Side-chain swaps in a minibinder against a methionine--tRNA ligase domain

The target is the tRNA-binding domain of methionine--tRNA ligase from Methanoculleus marisnigri.

Target sequence: EFGNLDIRIAKVVSAEPIKGSKKLYKLVVDLGSEKRQVVSGIAQFYAPDELVGKDVALIANLAPAKIFGVESRGMILAAGDEASLLVPLRPVKPGTKIR

Starting minibinder, 77 residues: SNDEFIRQIERILEEARRAGRRIRDALYAIGRLAGEPMERSEAEEILEAIDEENATAEQVLEAIDGDEFFERLIFAQ

Every structure and outcome here comes from computed predictions of the interface, not from measured binding.

Problem. The starting design is our first parent sequence, the running best against which a variant is judged. What does A34W/E58Q, in helices 2 and 4, do to it?

Solution. Predicted affinity falls. In the parent, binder Ala34 lies against target Phe68 and shares a backbone hydrogen bond with it, while binder Glu58 forms a salt bridge with target Lys19. The variant cannot be placed reliably. Tryptophan's bulk or the lost charge could be responsible.

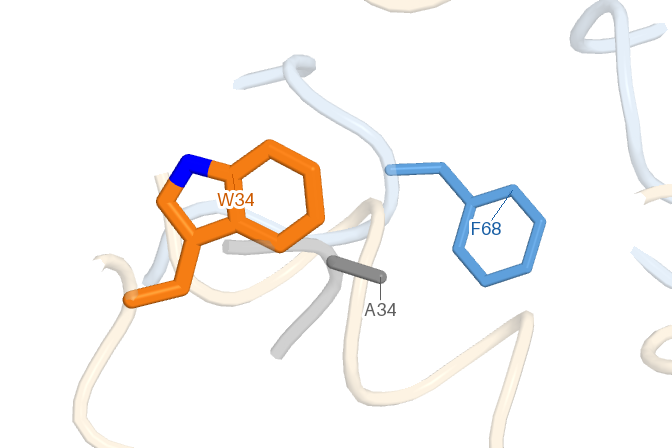
A34W overlaid on the parent's pose near target Phe68, with the old side chain gray, the new one orange and the target blue. Only one of the repeated predictions is pictured each time, with dashes for its possible hydrogen bonds; a bond that most other predictions lack is treated as absent in the text.

Problem. R72K exchanges one positive side chain for another in helix 5. Does it matter?

Solution. The variant is expected to be a weaker binder. Binder Arg72 has no consistent contact with the target, and the lysine version has no dependable binding pose, so contacts do not explain the result.

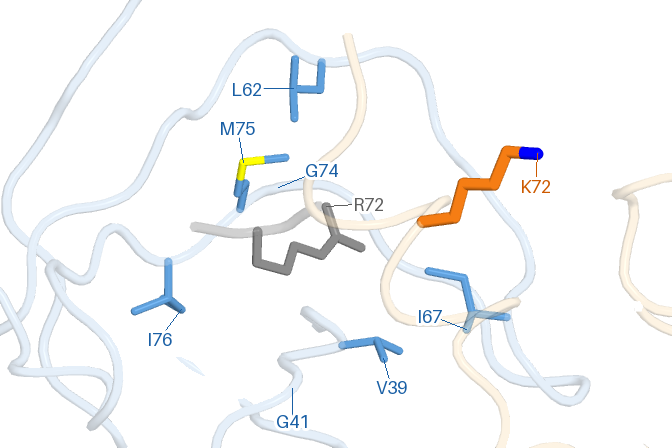
R72K overlaid on the parent's pose, with target residues including Gly41, Ile67 and Met75.

Problem. What about L73F, an aromatic ring one position along?

Solution. It scores below the parent sequence. Binder Leu73 has no lasting partner on the target at this stage, and with phenylalanine the binder's placement becomes uncertain. The cause is unclear.

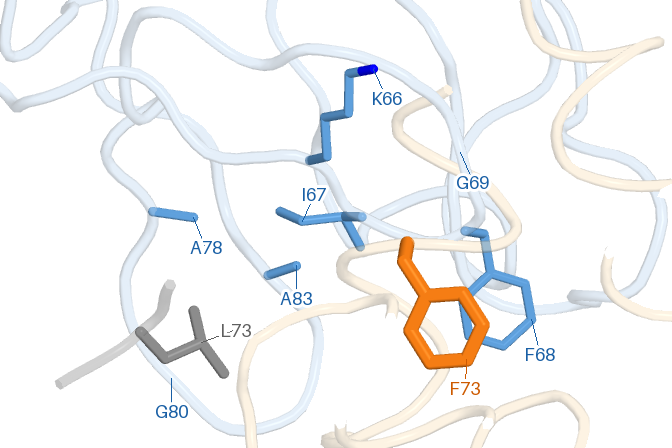
L73F overlaid on the parent's pose, with target residues including Lys66, Ile67 and Phe68.

Problem. D67S removes a negative charge from the loop before helix 5. What follows?

Solution. Predicted affinity rises sharply, and this becomes the parent sequence. Binder Asp67 only grazes target Lys23, and serine makes no consistent contact, but the whole binder shifts. Its Ser1 gains a backbone hydrogen bond with target Gly69, its Asn2 meets target Val70, and its Glu62 forms a salt bridge with target Lys22. The benefit seems indirect, perhaps a loop that lets the binder seat differently.

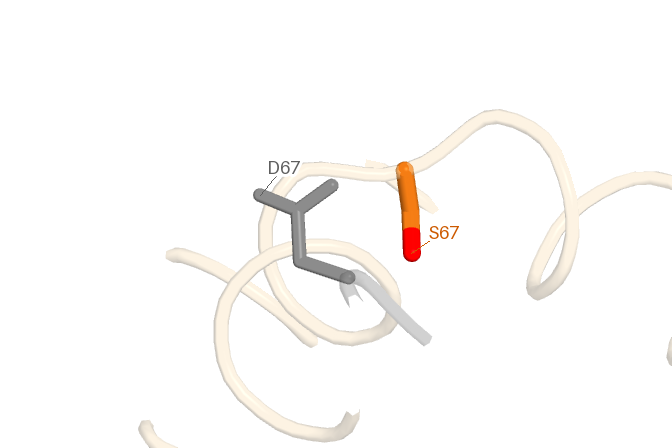
D67S with the old binder overlaid on the new pose, and no target residue near enough to draw.

Problem. In helix 5, F70M/F75Y makes one ring a flexible chain and adds a hydroxyl to another. How does the pair fare?

Solution. The design is predicted to bind far more tightly, and both swaps join D67S in the parent sequence. Binder Phe70 touches target Lys23, Leu24 and Phe68, and methionine keeps the latter two. Binder Phe75 skims target Met75, whereas tyrosine has no regular partner. Binder Ile74 now settles against target Lys23, Leu24 and Gly41, although binder Glu62 loses its salt bridge. Methionine's flexibility may help the helix fit, but neither swap is tested alone.

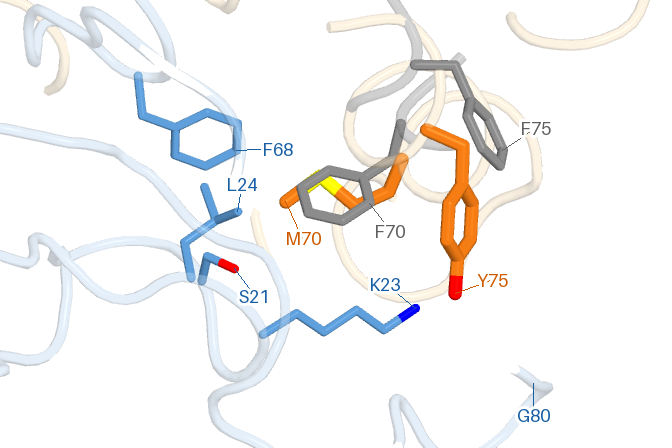
F70M/F75Y with target Ser21, Lys23, Leu24, Phe68 and Gly80.

Problem. What happens when I74S puts a small polar side chain at that newly engaged position?

Solution. Predicted affinity is about unchanged, and the parent sequence stays. Binder Ser74 keeps target Lys23 but lets go of Leu24 and Gly41. Meanwhile binder Gln77 reaches target Ser40 and Ile67, which may offset the loss.

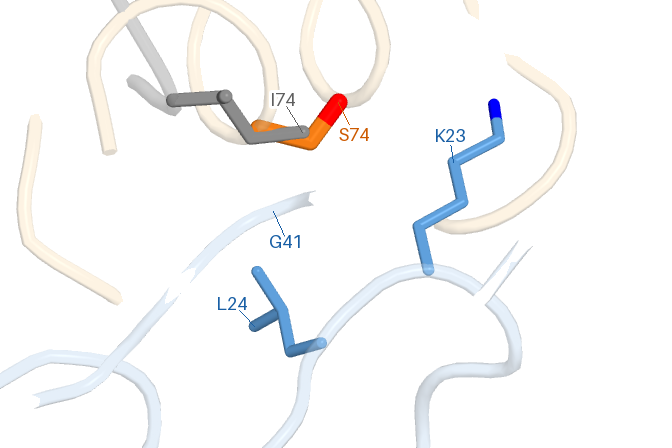
I74S with target Lys23, Leu24 and Gly41.

Problem. E71K/L73A reverses a charge and shortens a side chain in helix 5. Which way does the prediction move?

Solution. The variant scores far below the parent. Binder Glu71 loses its salt bridge to target Lys23, and binder Leu73 its packing against target Ile67 and Phe68. Neither replacement holds a contact, and the returning bridge from binder Glu62 to target Lys22 does not compensate. Both charge pairing and hydrophobic cover could matter.

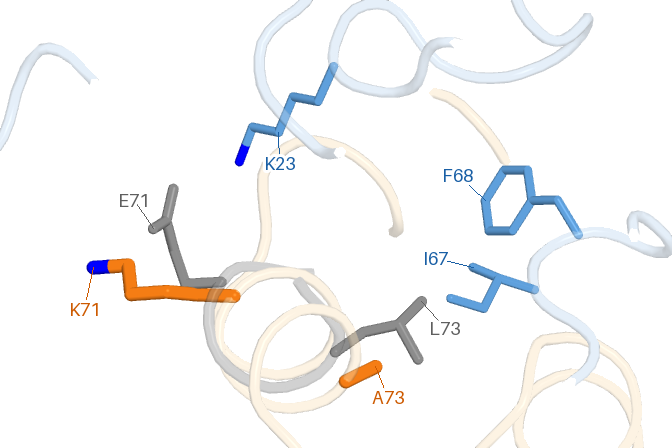
E71K/L73A with target Lys23, Ile67 and Phe68.

Problem. Turning to helix 1, what do you expect from the long, positive side chain of N2K?

Solution. It is expected to reduce affinity greatly. Binder Asn2 hydrogen-bonds to the backbone of target Lys19 and Phe68 and rests against Lys19 and Val70. Lysine keeps none of this, and binder Ser1 loses its bond to target Gly69, though binder Met70 gains target Lys23. A short amide, able to both donate and accept hydrogen bonds, seems suited to linking these two target loops.

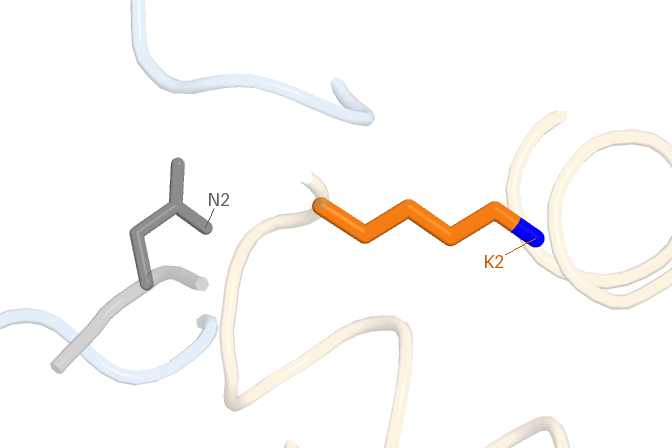
N2K with the old binder overlaid on the new pose, and no target residue close enough to show.

Problem. G35F adds a ring to the loop after helix 2. What is the effect?

Solution. Predicted affinity falls steeply. Like glycine, the new phenylalanine only brushes target Lys66. Binder Leu73 leaves target Ile67 and Phe68, while binder Glu62 regains target Lys22. The ring may disturb the fit, or the loop may need glycine's backbone freedom.

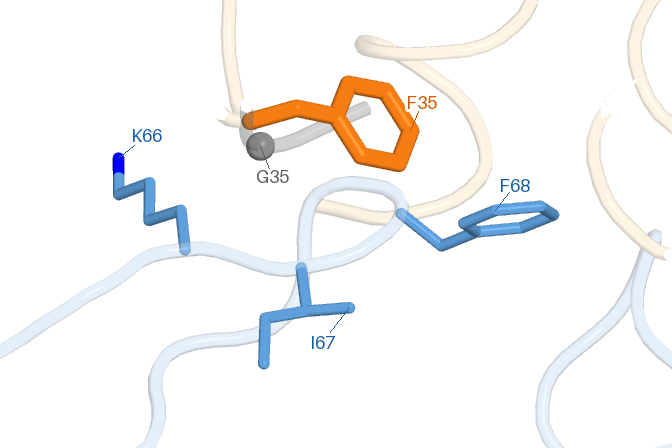
G35F with target Lys66, Ile67 and Phe68.

Problem. How does A34R/Q77N, changing helix 2 and the binder's tail, compare?

Solution. It is predicted to bind much more weakly. Binder Arg34 bonds to the backbone of target Lys66 and touches Ile67, but gives up alanine's backbone bond and packing with target Phe68. Binder residue 77 moves from grazing target Met75 to touching Ile67, and binder Leu73 loses its packing. The new contacts appear a poor trade for those around target Phe68.

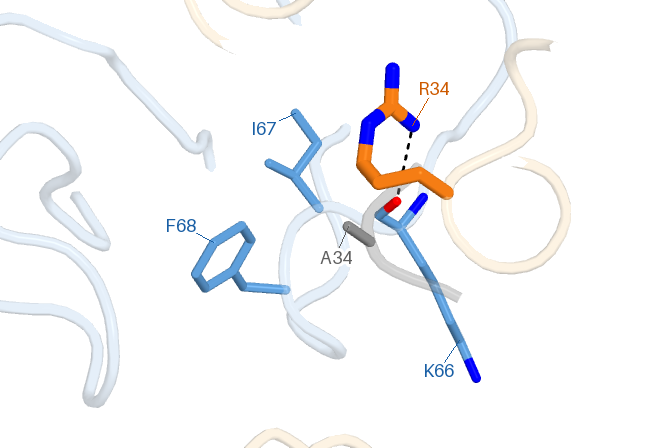
A34R with target Lys66, Ile67 and Phe68.

Problem. N2V offers a compact hydrophobic side chain in helix 1. How does it do?

Solution. This is expected to be a much weaker binder. Binder Val2 still touches target Lys19, but loses target Val70 and asparagine's hydrogen bonds, which a valine side chain cannot form. New contacts from binder Met70 to target Lys23 and binder Gln77 to target Ile67 do not make up for it. Compactness alone seems insufficient.

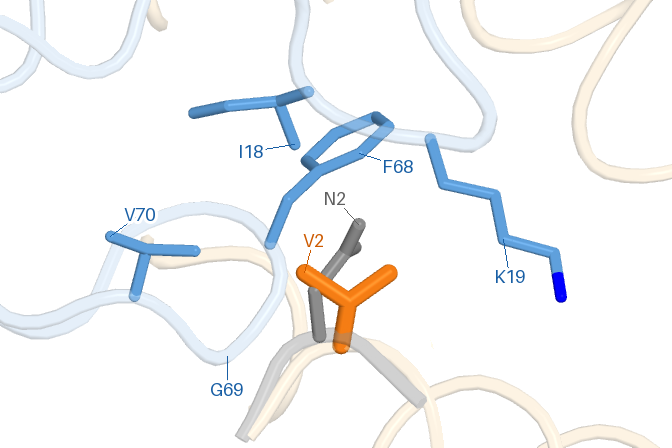
N2V with target Ile18, Lys19, Phe68, Gly69 and Val70.

Problem. Suppose L73E places an acid in helix 5. What then?

Solution. The design scores far below the parent sequence. Binder Leu73 covers target Ile67 and Phe68, whereas glutamate hardly reaches Ile67. This lone swap suggests that the oily patch wants a hydrophobic partner, since a carboxylate is costly to take out of water.

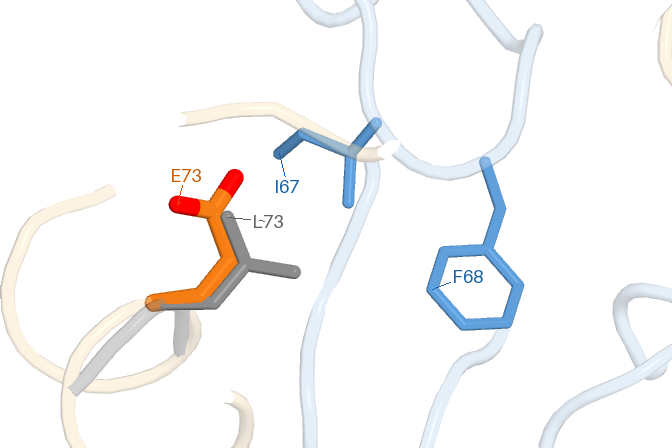
L73E with target Ile67 and Phe68.

Problem. N2D/L33T turns the helix 1 amide into an acid and puts threonine in helix 2. What is your guess?

Solution. Predicted affinity falls a long way. Binder Asp2 keeps its bond and packing with target Lys19 but loses Phe68 and Val70, plausibly because aspartate lacks the amide's hydrogen-bond donor. Binder Leu33's faint contact with target Phe68 and Gly69 also disappears, so the blame cannot be divided.

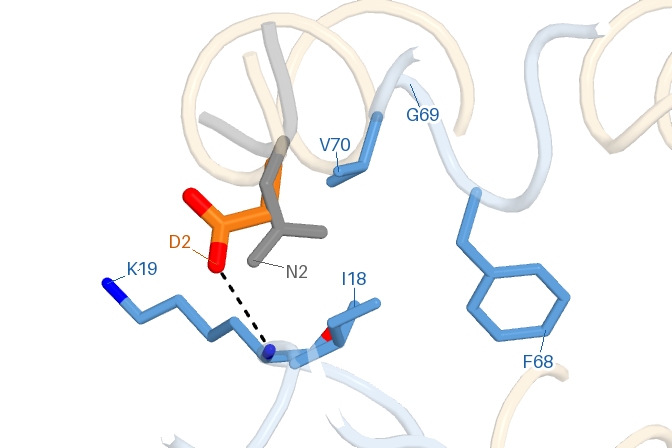
N2D with target Ile18, Lys19, Phe68, Gly69 and Val70.

Problem. F5Y/I74H brings polar rings to helices 1 and 5. How does this round go?

Solution. The pair is expected to reduce affinity severely. In the parent, binder Phe5 lies against target Phe68 and Gly69, and binder Ile74 against target Lys23, Leu24 and Gly41. The variant yields no trustworthy pose, so its contacts cannot tell us which swap matters.

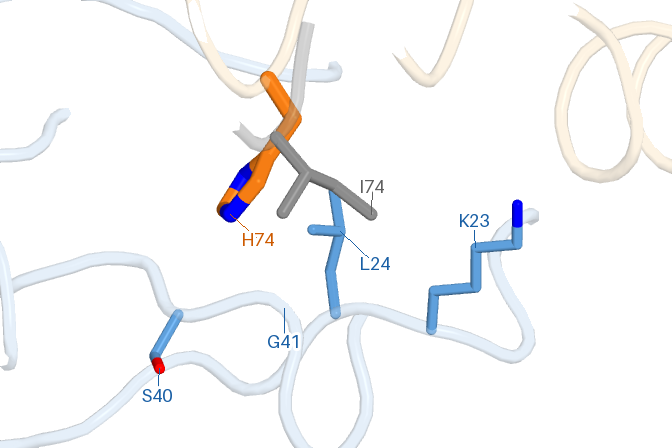
I74H with target Lys23, Leu24, Ser40 and Gly41.

Problem. What does A34M, a longer nonpolar side chain in helix 2, do by itself?

Solution. The variant is predicted to bind far more weakly. Binder Met34 still touches target Phe68, but the backbone hydrogen bond is gone, and binder Leu73 comes away from target Ile67 and Phe68. Binder Glu62 again pairs with target Lys22. Alanine's small size probably lets the two backbones approach, which also fits the tryptophan and arginine rounds.

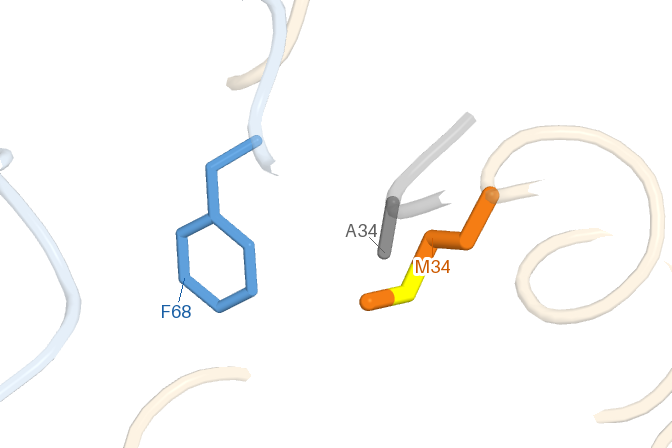
A34M with target Phe68.

Problem. Where does N2H/I64Y, with new rings in helices 1 and 4, land?

Solution. It scores far below the parent. Binder His2 retains asparagine's contacts, and binder Tyr64, like isoleucine, only skims target Phe68. The visible loss is binder Ser1's backbone bond with target Gly69, which may not explain so large a drop.

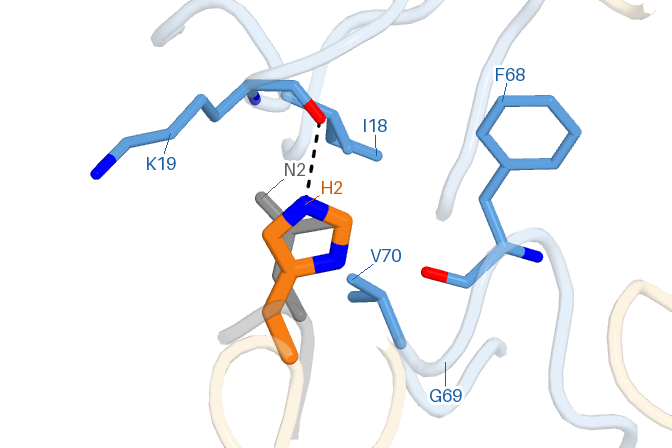
N2H with target Ile18, Lys19, Phe68, Gly69 and Val70.

Problem. And what of I74H in helix 5, with binder Phe5 left in place?

Solution. Predicted affinity falls. Binder His74 keeps target Gly41 but loses Lys23 and Leu24, and binder Asn2 slips off target Val70. Since serine is tolerated here, histidine's shape is a likelier problem than polarity alone. The larger fall with F5Y/I74H suggests that F5Y adds harm in that pair.

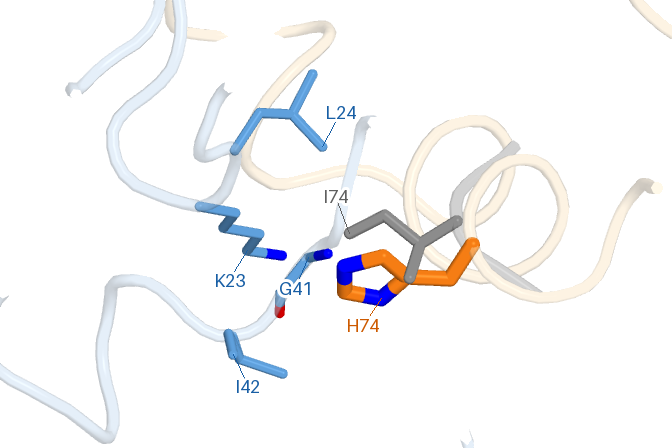
I74H with target Lys23, Leu24, Gly41 and Ile42.

Problem. F5S/Q77R removes a ring from helix 1 and adds a positive charge to the tail. What is the balance?

Solution. The result is expected to be a far weaker binder. Binder Arg77 goes beyond glutamine's light touch on target Met75, meeting target Ala65 and bonding to Ser72 and the Gly74 backbone. Binder Ser5 still touches target Phe68 and bonds to the Gly69 backbone, and binder Ile9 also reaches that phenylalanine. Yet binder Ser1 and Ala34 lose their backbone bonds, and Ala34 its packing. Those central contacts may count for more than the additions.

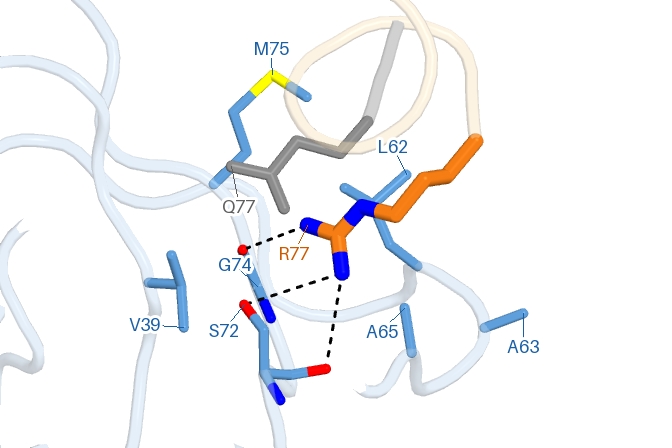
Q77R with target residues including Ala65, Ser72, Gly74 and Met75.

Problem. D65E lengthens an acid in helix 4 by one carbon. Does the prediction change?

Solution. The design is predicted to bind more weakly. Either binder residue touches and hydrogen-bonds to target Ser21, bonds to the backbone of target Lys22, and uses its own backbone to bond to target Lys23. Elsewhere, binder Ile74 loses target Leu24 while binder Met70 gains target Lys23. Keeping the same bonds with a longer side chain may nudge helix 5 aside.

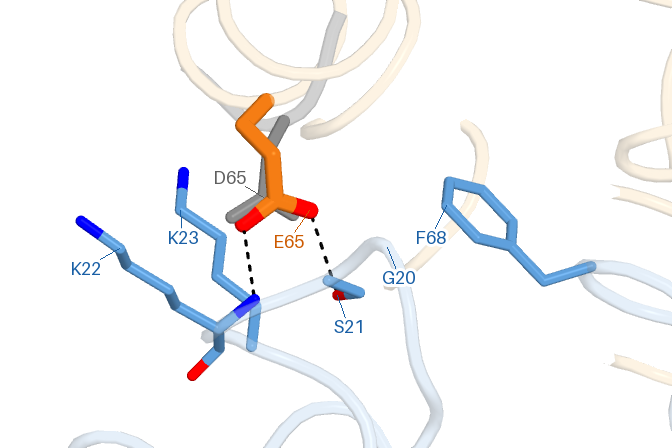
D65E with target Gly20, Ser21, Lys22, Lys23 and Phe68.

The best design overall carries D67S/F70M/F75Y and is predicted to bind far more tightly than the start, through a confidently modelled interface.

Final sequence: SNDEFIRQIERILEEARRAGRRIRDALYAIGRLAGEPMERSEAEEILEAIDEENATAEQVLEAIDGSEFMERLIYAQ

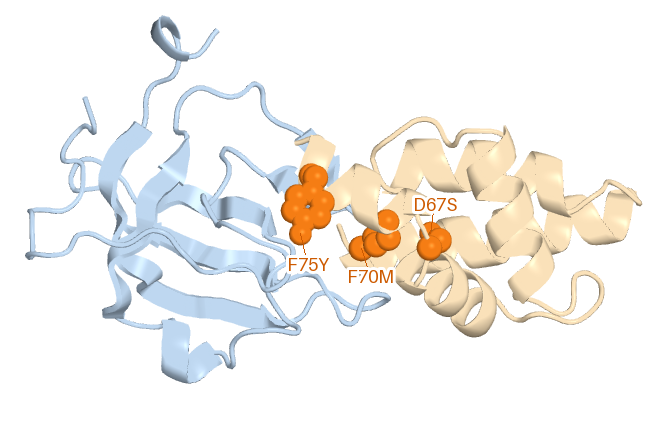
The final complex, with the target pale blue, the binder pale orange and the D67S/F70M/F75Y side chains as orange spheres.

What, then, does this target want? The predictions favor a binder that surrounds target Phe68 with nonpolar side chains, here binder Phe5, Ala34, Leu61, Met70 and Leu73, while holding the target loop from Lys19 to Leu24. For hydrogen bonding they favor asparagine at binder position 2, linking both target loops, and aspartate over glutamate at 65. Binder Asp3 and Glu71 supply acids for target Lys19 and Lys23, though neither is tested alone. Serine at binder position 67 is favored, as is the pair of Met70 and Tyr75, and position 74 accepts isoleucine or serine more readily than histidine.

The predictions argue against bulk at binder positions 34 and 35, lysine at 72, and an acid or phenylalanine at 73. They also disfavor gaining contacts at the edge of the interface at the cost of the backbone hydrogen bonds to target Phe68 and Gly69.